Scientist: The target is a bacterial four-helix bundle protein of the ClbS/DfsB family, and the binder is a 78-residue minibinder.

Target sequence: MARATNKEELTEASSVGFQLLLAEIEAIPAAHRGAEFQFEGRDRTIRDVVCHLYEWHKLMLGWYDIGMRGDKPDIPAAGFTWRTTPDLNRELWADHQGTSLEAALELLAQSHQEVHALILRHTDEELFTRKLYAWTGTTSLGAYLVSCTSSHYDWGRKKIKKLSRSGFASAGPIV

Starting binder: MYFDDDITLEEFRAAKRFLSEAELTIEEALAHPELLTPEEQRRLEEMLETVQNAFADLMFAGDGIEADDEDDEDLYFQ

The two are predicted to dock like this:
Amino acid sequence: MARATNKEELTEASSVGFQLLLAEIEAIPAAHRGAEFQFEGRDRTIRDVVCHLYEWHKLMLGWYDIGMRGDKPDIPAAGFTWRTTPDLNRELWADHQGTSLEAALELLAQSHQEVHALILRHTDEELFTRKLYAWTGTTSLGAYLVSCTSSHYDWGRKKIKKLSRSGFASAGPIV
Amino acid sequence: MYFDDDITLEEFRAAKRFLSEAELTIEEALAHPELLTPEEQRRLEEMLETVQNAFADLMFAGDGIEADDEDDEDLYFQ
């Protein structure tokens, strides 16, 4: 998938990517949406994928709030570096083992609207001029927004397709 | 530091391995401050920041790479 490089592309990719993700989930029969798949690792249910996307929205919103005030956010998170994101992701996953798919979808829909609003509120120059804001380091605010919207939704959609293809091997009887 | 938009999965993995080893090596040196002068400590902290900034650049360059295998913890946000 090509990363958006301007505001018009990002606005469309964020909206379309989110709708395609939801459509992928809705195409799975309701009886199967709670299935746990026999993959090793953390993303074994549709709820796990949805919560992962939500948590990265929450991180992005936090970075933005701190960074746009002129302070330096801890990226990706306090106590973690980009090298240790697998540990961060496992921690985020563990926090949601009690979250229902319905609750996760509500959280994601709300956080999507919040990150999408950041795209809309900034100009093309503000989004895609590298090094415009100190907290984004060597890249741009838009690159961060691409990563937490369209790019991550595409990952989530592909993950859900893979889970769906594998689901009957580990799921209980359809009821 | 920055990477080409057309980085391949193999180039991404090699760069990530390199930067991971550099980060760990510098962190190990910094974990033994009794072996460092204040100037050496400061220089290692600057090197660590440089490596971590390069790591971030790599992760953005690798965002959206399609892996034919299943995955792959090496990819951004995964």

What is the site like?

Colleague: It spans target helices and loops, with aromatics such as Trp82 and Tyr144, hydroxyls on Thr138 and Ser147, and basic Arg3 and Arg83. The binder offers two helices and a long tail. Structures and outcomes here are computed, with no affinity measured.

Scientist: What does E23Q+F55K+D63E do?

Colleague: Predicted binding is far weaker, with no reliable pose. Binder Glu23 loses the charge that pairs with target Arg83, and Lys55 puts a positive charge where phenylalanine lay against that arginine and Trp82. Either could hurt, as could lengthening binder Asp63.

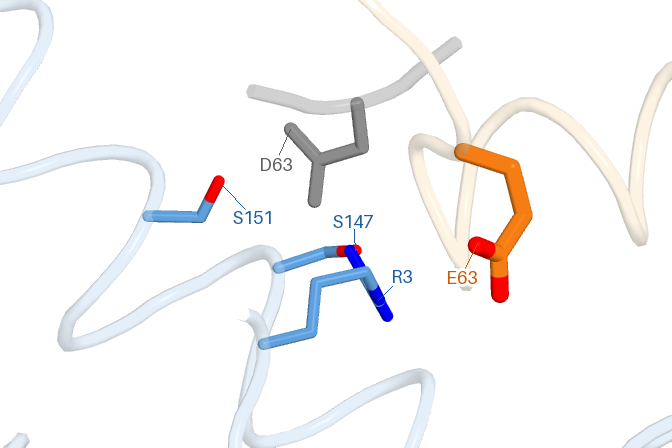
D63E overlaid on the earlier pose near target Arg3, Ser147 and Ser151, with the old side chain gray, the new orange and target residues blue. The close-ups each come from a single predicted structure, whose polar contacts are dashed; some don't hold up in repeat predictions, and the text doesn't count them.

Scientist: And E23M+F60Y+D63N?

Colleague: It is a much poorer predicted binder and finds no settled placement. The acids pairing with target Arg83 and Arg3 both go, while binder Phe60, which rests on target Thr139, Ala143 and Tyr144, gains a hydroxyl.

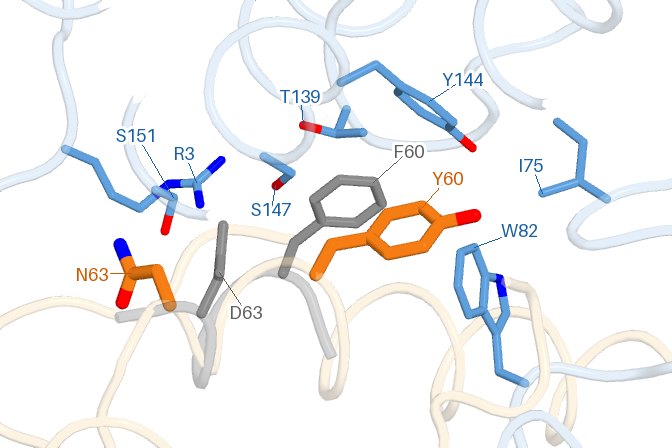
F60Y+D63N overlaid on the earlier pose near target Arg3, Tyr144 and Ser147.

Scientist: What about E23S+F60Y+D71A?

Colleague: Predicted binding falls sharply, leaving no trustworthy pose. Binder Asp71 only grazes target Lys162, so the lost salt bridge at 23 or the tyrosine at 60 seems likelier to matter.

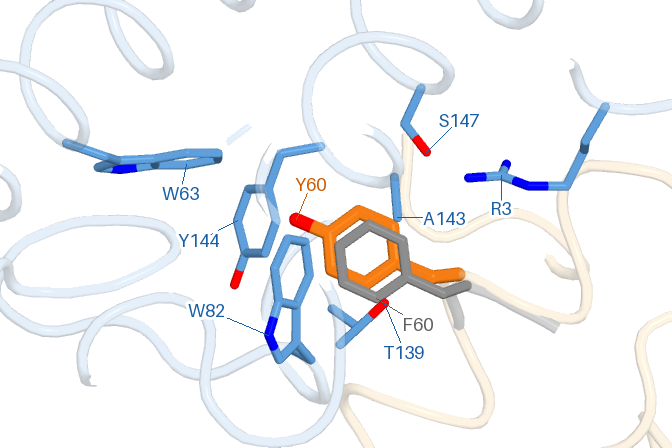
F60Y overlaid on the earlier pose near target Thr139, Ala143 and Tyr144.

Scientist: How does D57Y+F60E fare?

Colleague: Predicted binding is much weaker, and the placement is uncertain. In the binder's second helix, a bulky ring replaces the aspartate bonded to target Thr138, and a charge replaces Phe60, where burial would probably be costly.

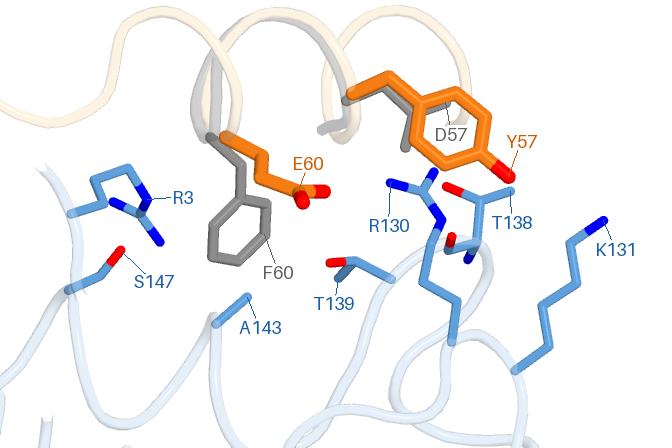
D57Y+F60E overlaid on the earlier pose near target Thr138, Thr139 and Ala143.

Scientist: And F77R+Q78L, at the tail's tip?

Colleague: Predicted binding is about level. Binder Arg77 hardly touches the target, but Leu78 inherits Phe77's packing on target Trp56, Trp82 and His152 and its backbone bond to His52. One hydrophobic residue apparently substitutes for another.

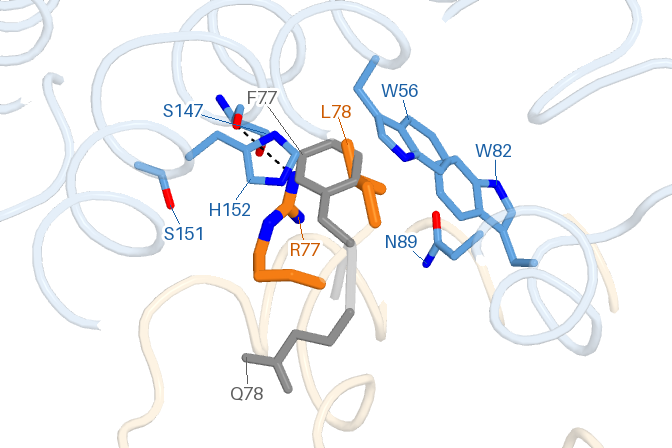
F77R+Q78L near target Trp56, Trp82 and His152, with the old binder overlaid on the new pose.

Scientist: What comes of F55I+D63N+Q78Y?

Colleague: A poorer predicted binder. Binder Ile55 keeps target Trp82 but loses Arg83, and Asn63 gives up the Arg3 salt bridge. Tyr78 settles against target Trp56 and His152, while binder Phe77 loses its bond to His52.

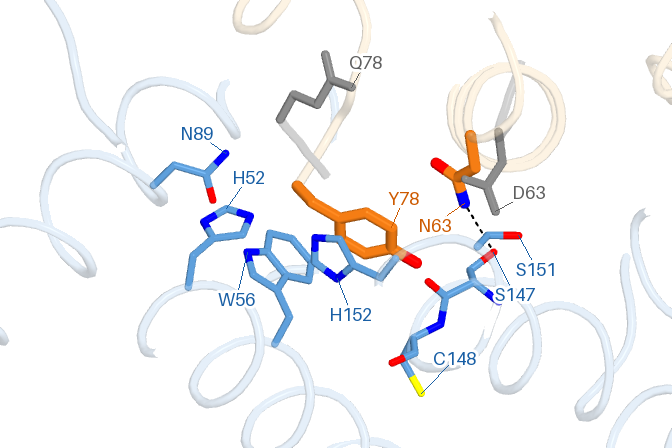
D63N+Q78Y near target Trp56, Ser147 and His152.

Scientist: And D63N+F77S?

Colleague: Predicted binding is far weaker. The pose shifts, and neither new residue holds a lasting contact. Serine is probably too small and polar to replace a ring among the target's tryptophans, though the Arg3 salt bridge also disappears.

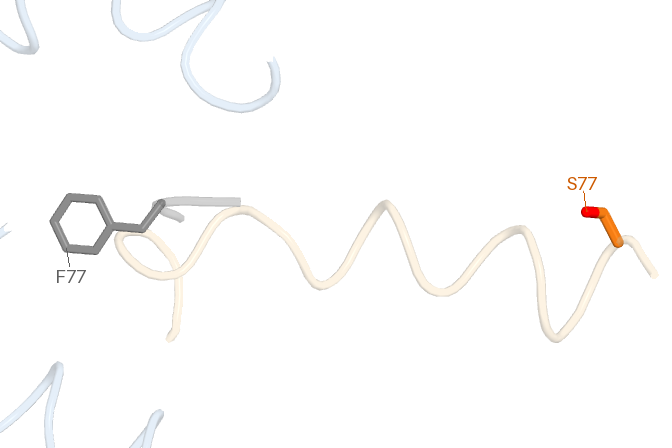
F77S, with the old binder overlaid on the new pose and no target residue near enough to draw.

Scientist: What about S20I+F60H+F77Y?

Colleague: Predicted binding weakens. Binder Ile20 still meets target Arg83, and Tyr77 keeps the ring's packing but loses the His52 bond. His60 bonds to target Arg3 and Ser147 but leaves Thr139 and Ala143, perhaps a poor trade of packing for polarity.

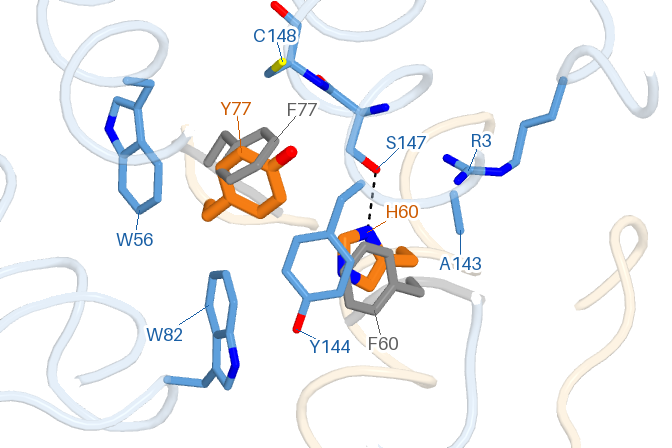
F60H+F77Y near target Trp56, Tyr144 and Ser147.

Scientist: And E23K+F60Y?

Colleague: This is a far poorer predicted binder, without a dependable pose. Binder Lys23 could repel target Arg83. Tyr60 has always come with a change at 23, so their effects cannot be separated.

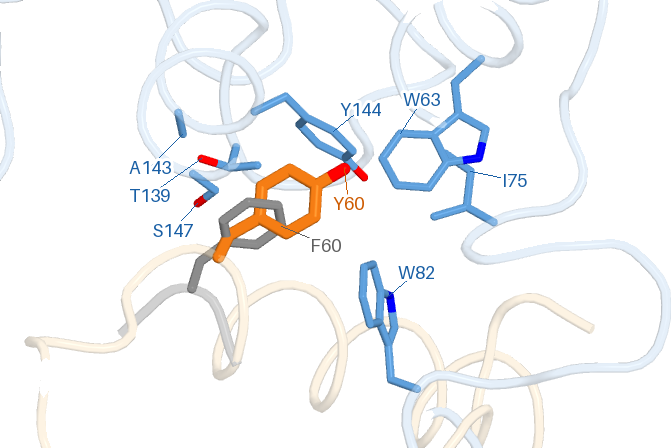
F60Y overlaid on the earlier pose near target Trp82, Ala143 and Tyr144.

Scientist: What does N53D+A56R+M59L do?

Colleague: Predicted binding is stronger, making this the running best. Binder Ala56 touched only target Trp82; arginine also reaches Thr139 and Tyr144 and hydrogen-bonds to Thr138. Its long chain and flat, charged end suit such an aromatic, polar surface. Binder Leu59 stays on Trp82 and Asp53 brushes Thr138, while Asp57 loses its bond there. No change can take sole credit.

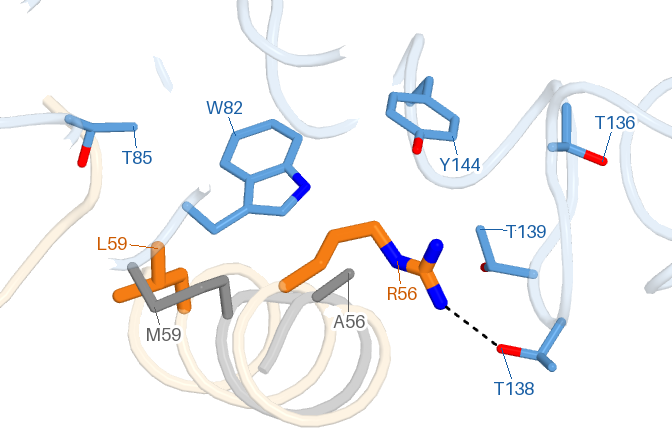
A56R+M59L near target Trp82, Thr138, Thr139 and Tyr144.

Scientist: From that design, F55M+D69N?

Colleague: Predicted binding holds steady. Binder Met55 covers target Trp82 and Arg83 as phenylalanine did. Asn69, in the tail, drops a salt bridge to target Lys162, which seems dispensable.

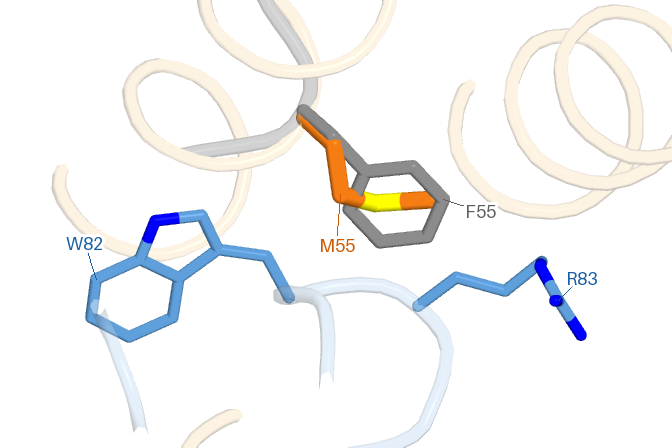
F55M near target Trp82 and Arg83.

Scientist: And L24F+R56N?

Colleague: Predicted binding drops steeply. Binder Phe24 scarcely reaches target Arg83, where leucine packed. The shorter Asn56 bonds to target Trp82 and Tyr144 but loses Thr138 and Thr139. Reach may matter at 56, though either change could be responsible.

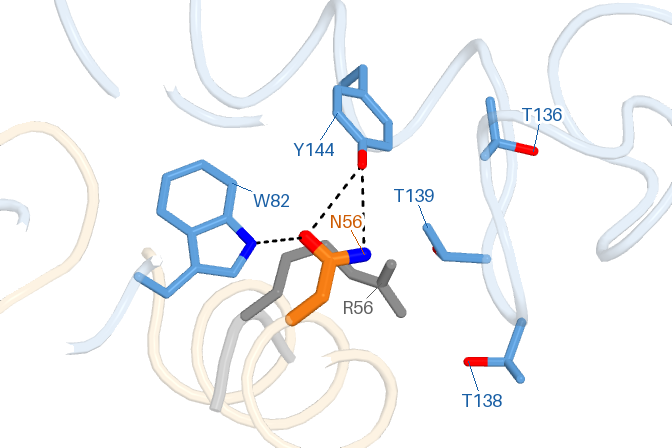
R56N near target Trp82, Thr138 and Tyr144.

Scientist: What about Y2E+Q78N, at the binder's ends?

Colleague: It is an equally good predicted binder, more or less. Neither residue at 2 holds the target. Asn78 keeps the backbone bond to target Arg42 and adds a His152 bond and Trp155 packing, with no evident benefit.

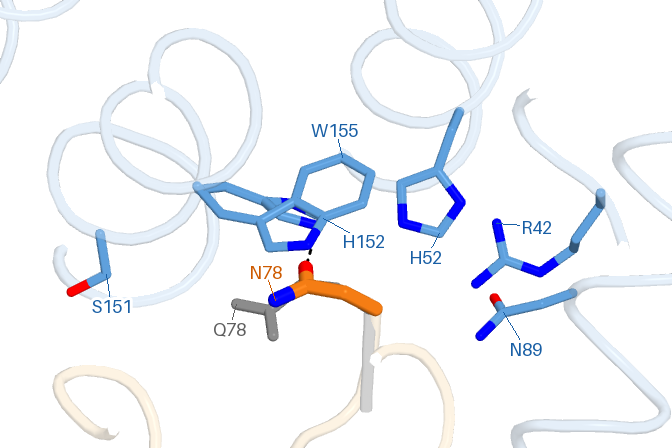
Q78N near target Arg42, His152 and Trp155.

Scientist: And D57F+D69S?

Colleague: Predicted binding is much weaker. Binder Phe57 loses even aspartate's light touch on target Thr138 and Thr139. Ser69 trades the Lys162 salt bridge for a backbone bond. Losing that bridge was tolerated before, so suspicion falls on Phe57, but the contacts don't explain so large a drop.

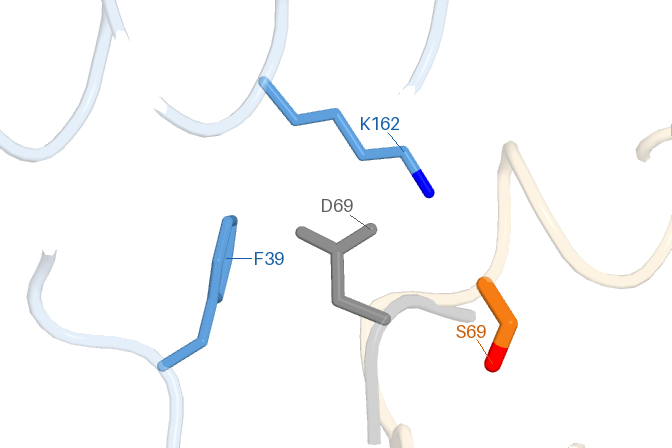
D69S near target Phe39 and Lys162.

Scientist: How does S20Y+F60M fare?

Colleague: There is little difference in predicted binding. Binder Tyr20 lies on target Arg83 as serine did, and Met60 retains Arg3, Ala143 and Tyr144. Nonpolar bulk at 60 may matter more than a ring.

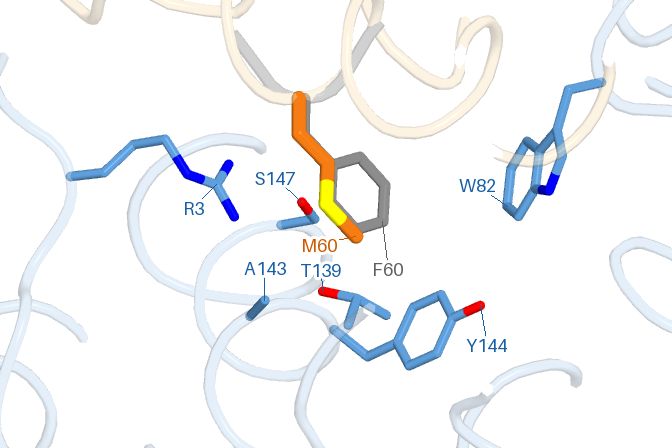
F60M near target Arg3, Ala143 and Tyr144.

Scientist: And Y2I+D53S+F77Q?

Colleague: That makes a far poorer predicted binder, with no convincing pose. Binder Tyr2 and Asp53 had little contact to lose, so the likeliest cause is a polar amide replacing Phe77 against target Trp56 and Trp82.

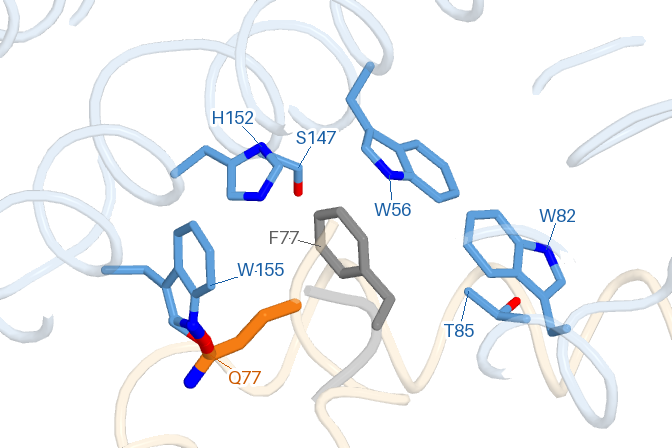
F77Q near target Trp56, Trp82 and Ser147.

Scientist: What comes of D57N+D63Q?

Colleague: Stronger predicted binding, and this becomes the running best. Binder Asn57 hydrogen-bonds to target Thr138. Gln63 exchanges the Arg3 salt bridge for hydrogen bonds to Arg3 and Ser147, including that serine's backbone. Amides can both donate and accept, and glutamine reaches farther than asparagine, which may explain its fit. Binder Glu49 also pairs with target Lys72. The two changes remain unseparated.

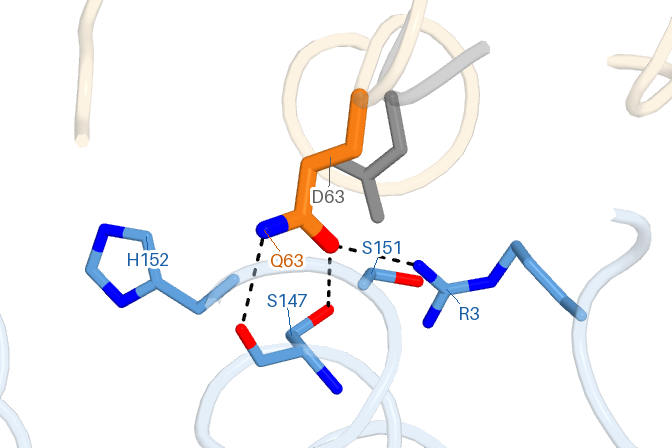
D63Q near target Arg3, Ser147 and Ser151.

Scientist: And E27R+R56K+F60S on that design?

Colleague: Predicted binding is far weaker, and no pose is reliable. Binder Arg27 puts a like charge by target Arg83, Lys56 lacks arginine's flat bonding group, and Ser60 removes the bulk against target Ala143 and Tyr144. Any could contribute.

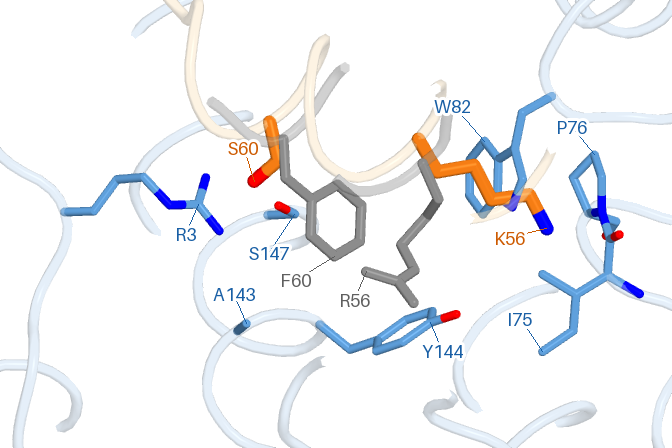
R56K+F60S overlaid on the earlier pose near target Trp82, Ala143 and Tyr144.

Scientist: Which design is best overall?

Colleague: The one carrying N53D+A56R+M59L and D57N+D63Q, a far better predicted binder than the start, with a confidently modelled interface.

Final binder: MYFDDDITLEEFRAAKRFLSEAELTIEEALAHPELLTPEEQRRLEEMLETVQDAFRNLLFAGQGIEADDEDDEDLYFQ

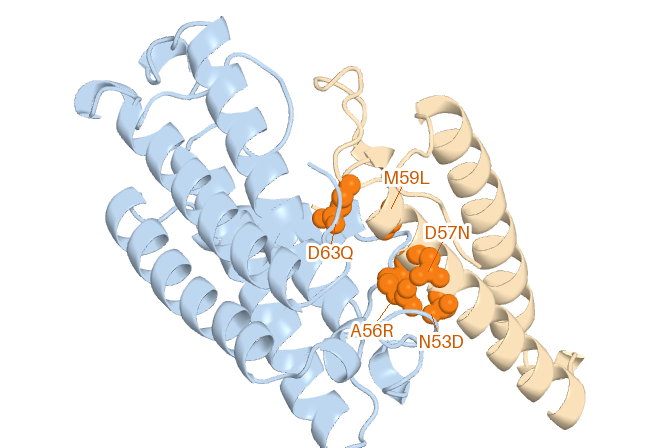
The final complex, with the target pale blue, the binder pale orange and side chains differing from the start as orange spheres.

Scientist: So what does this target want?

Colleague: The predictions favor acids at binder 23 and 27 facing target Arg83, with Leu24 alongside. They favor nonpolar residues at 55 and 59 on target Trp82, and phenylalanine or methionine at 60 on Ala143 and Tyr144. Binder Arg56 spans Trp82 and Tyr144, Asp53 and Asn57 bond to target Thr138, and Gln63 links target Arg3 and Ser147. A hydrophobic residue at 77 or 78 also seems favored, although Phe77 has no steady contact in the final model.

They disfavor positive charges facing Arg83, polar residues at 60, rings at 57, and a polar 77 without a hydrophobic replacement beside it. Since the changes all came in groups, each preference is an inference.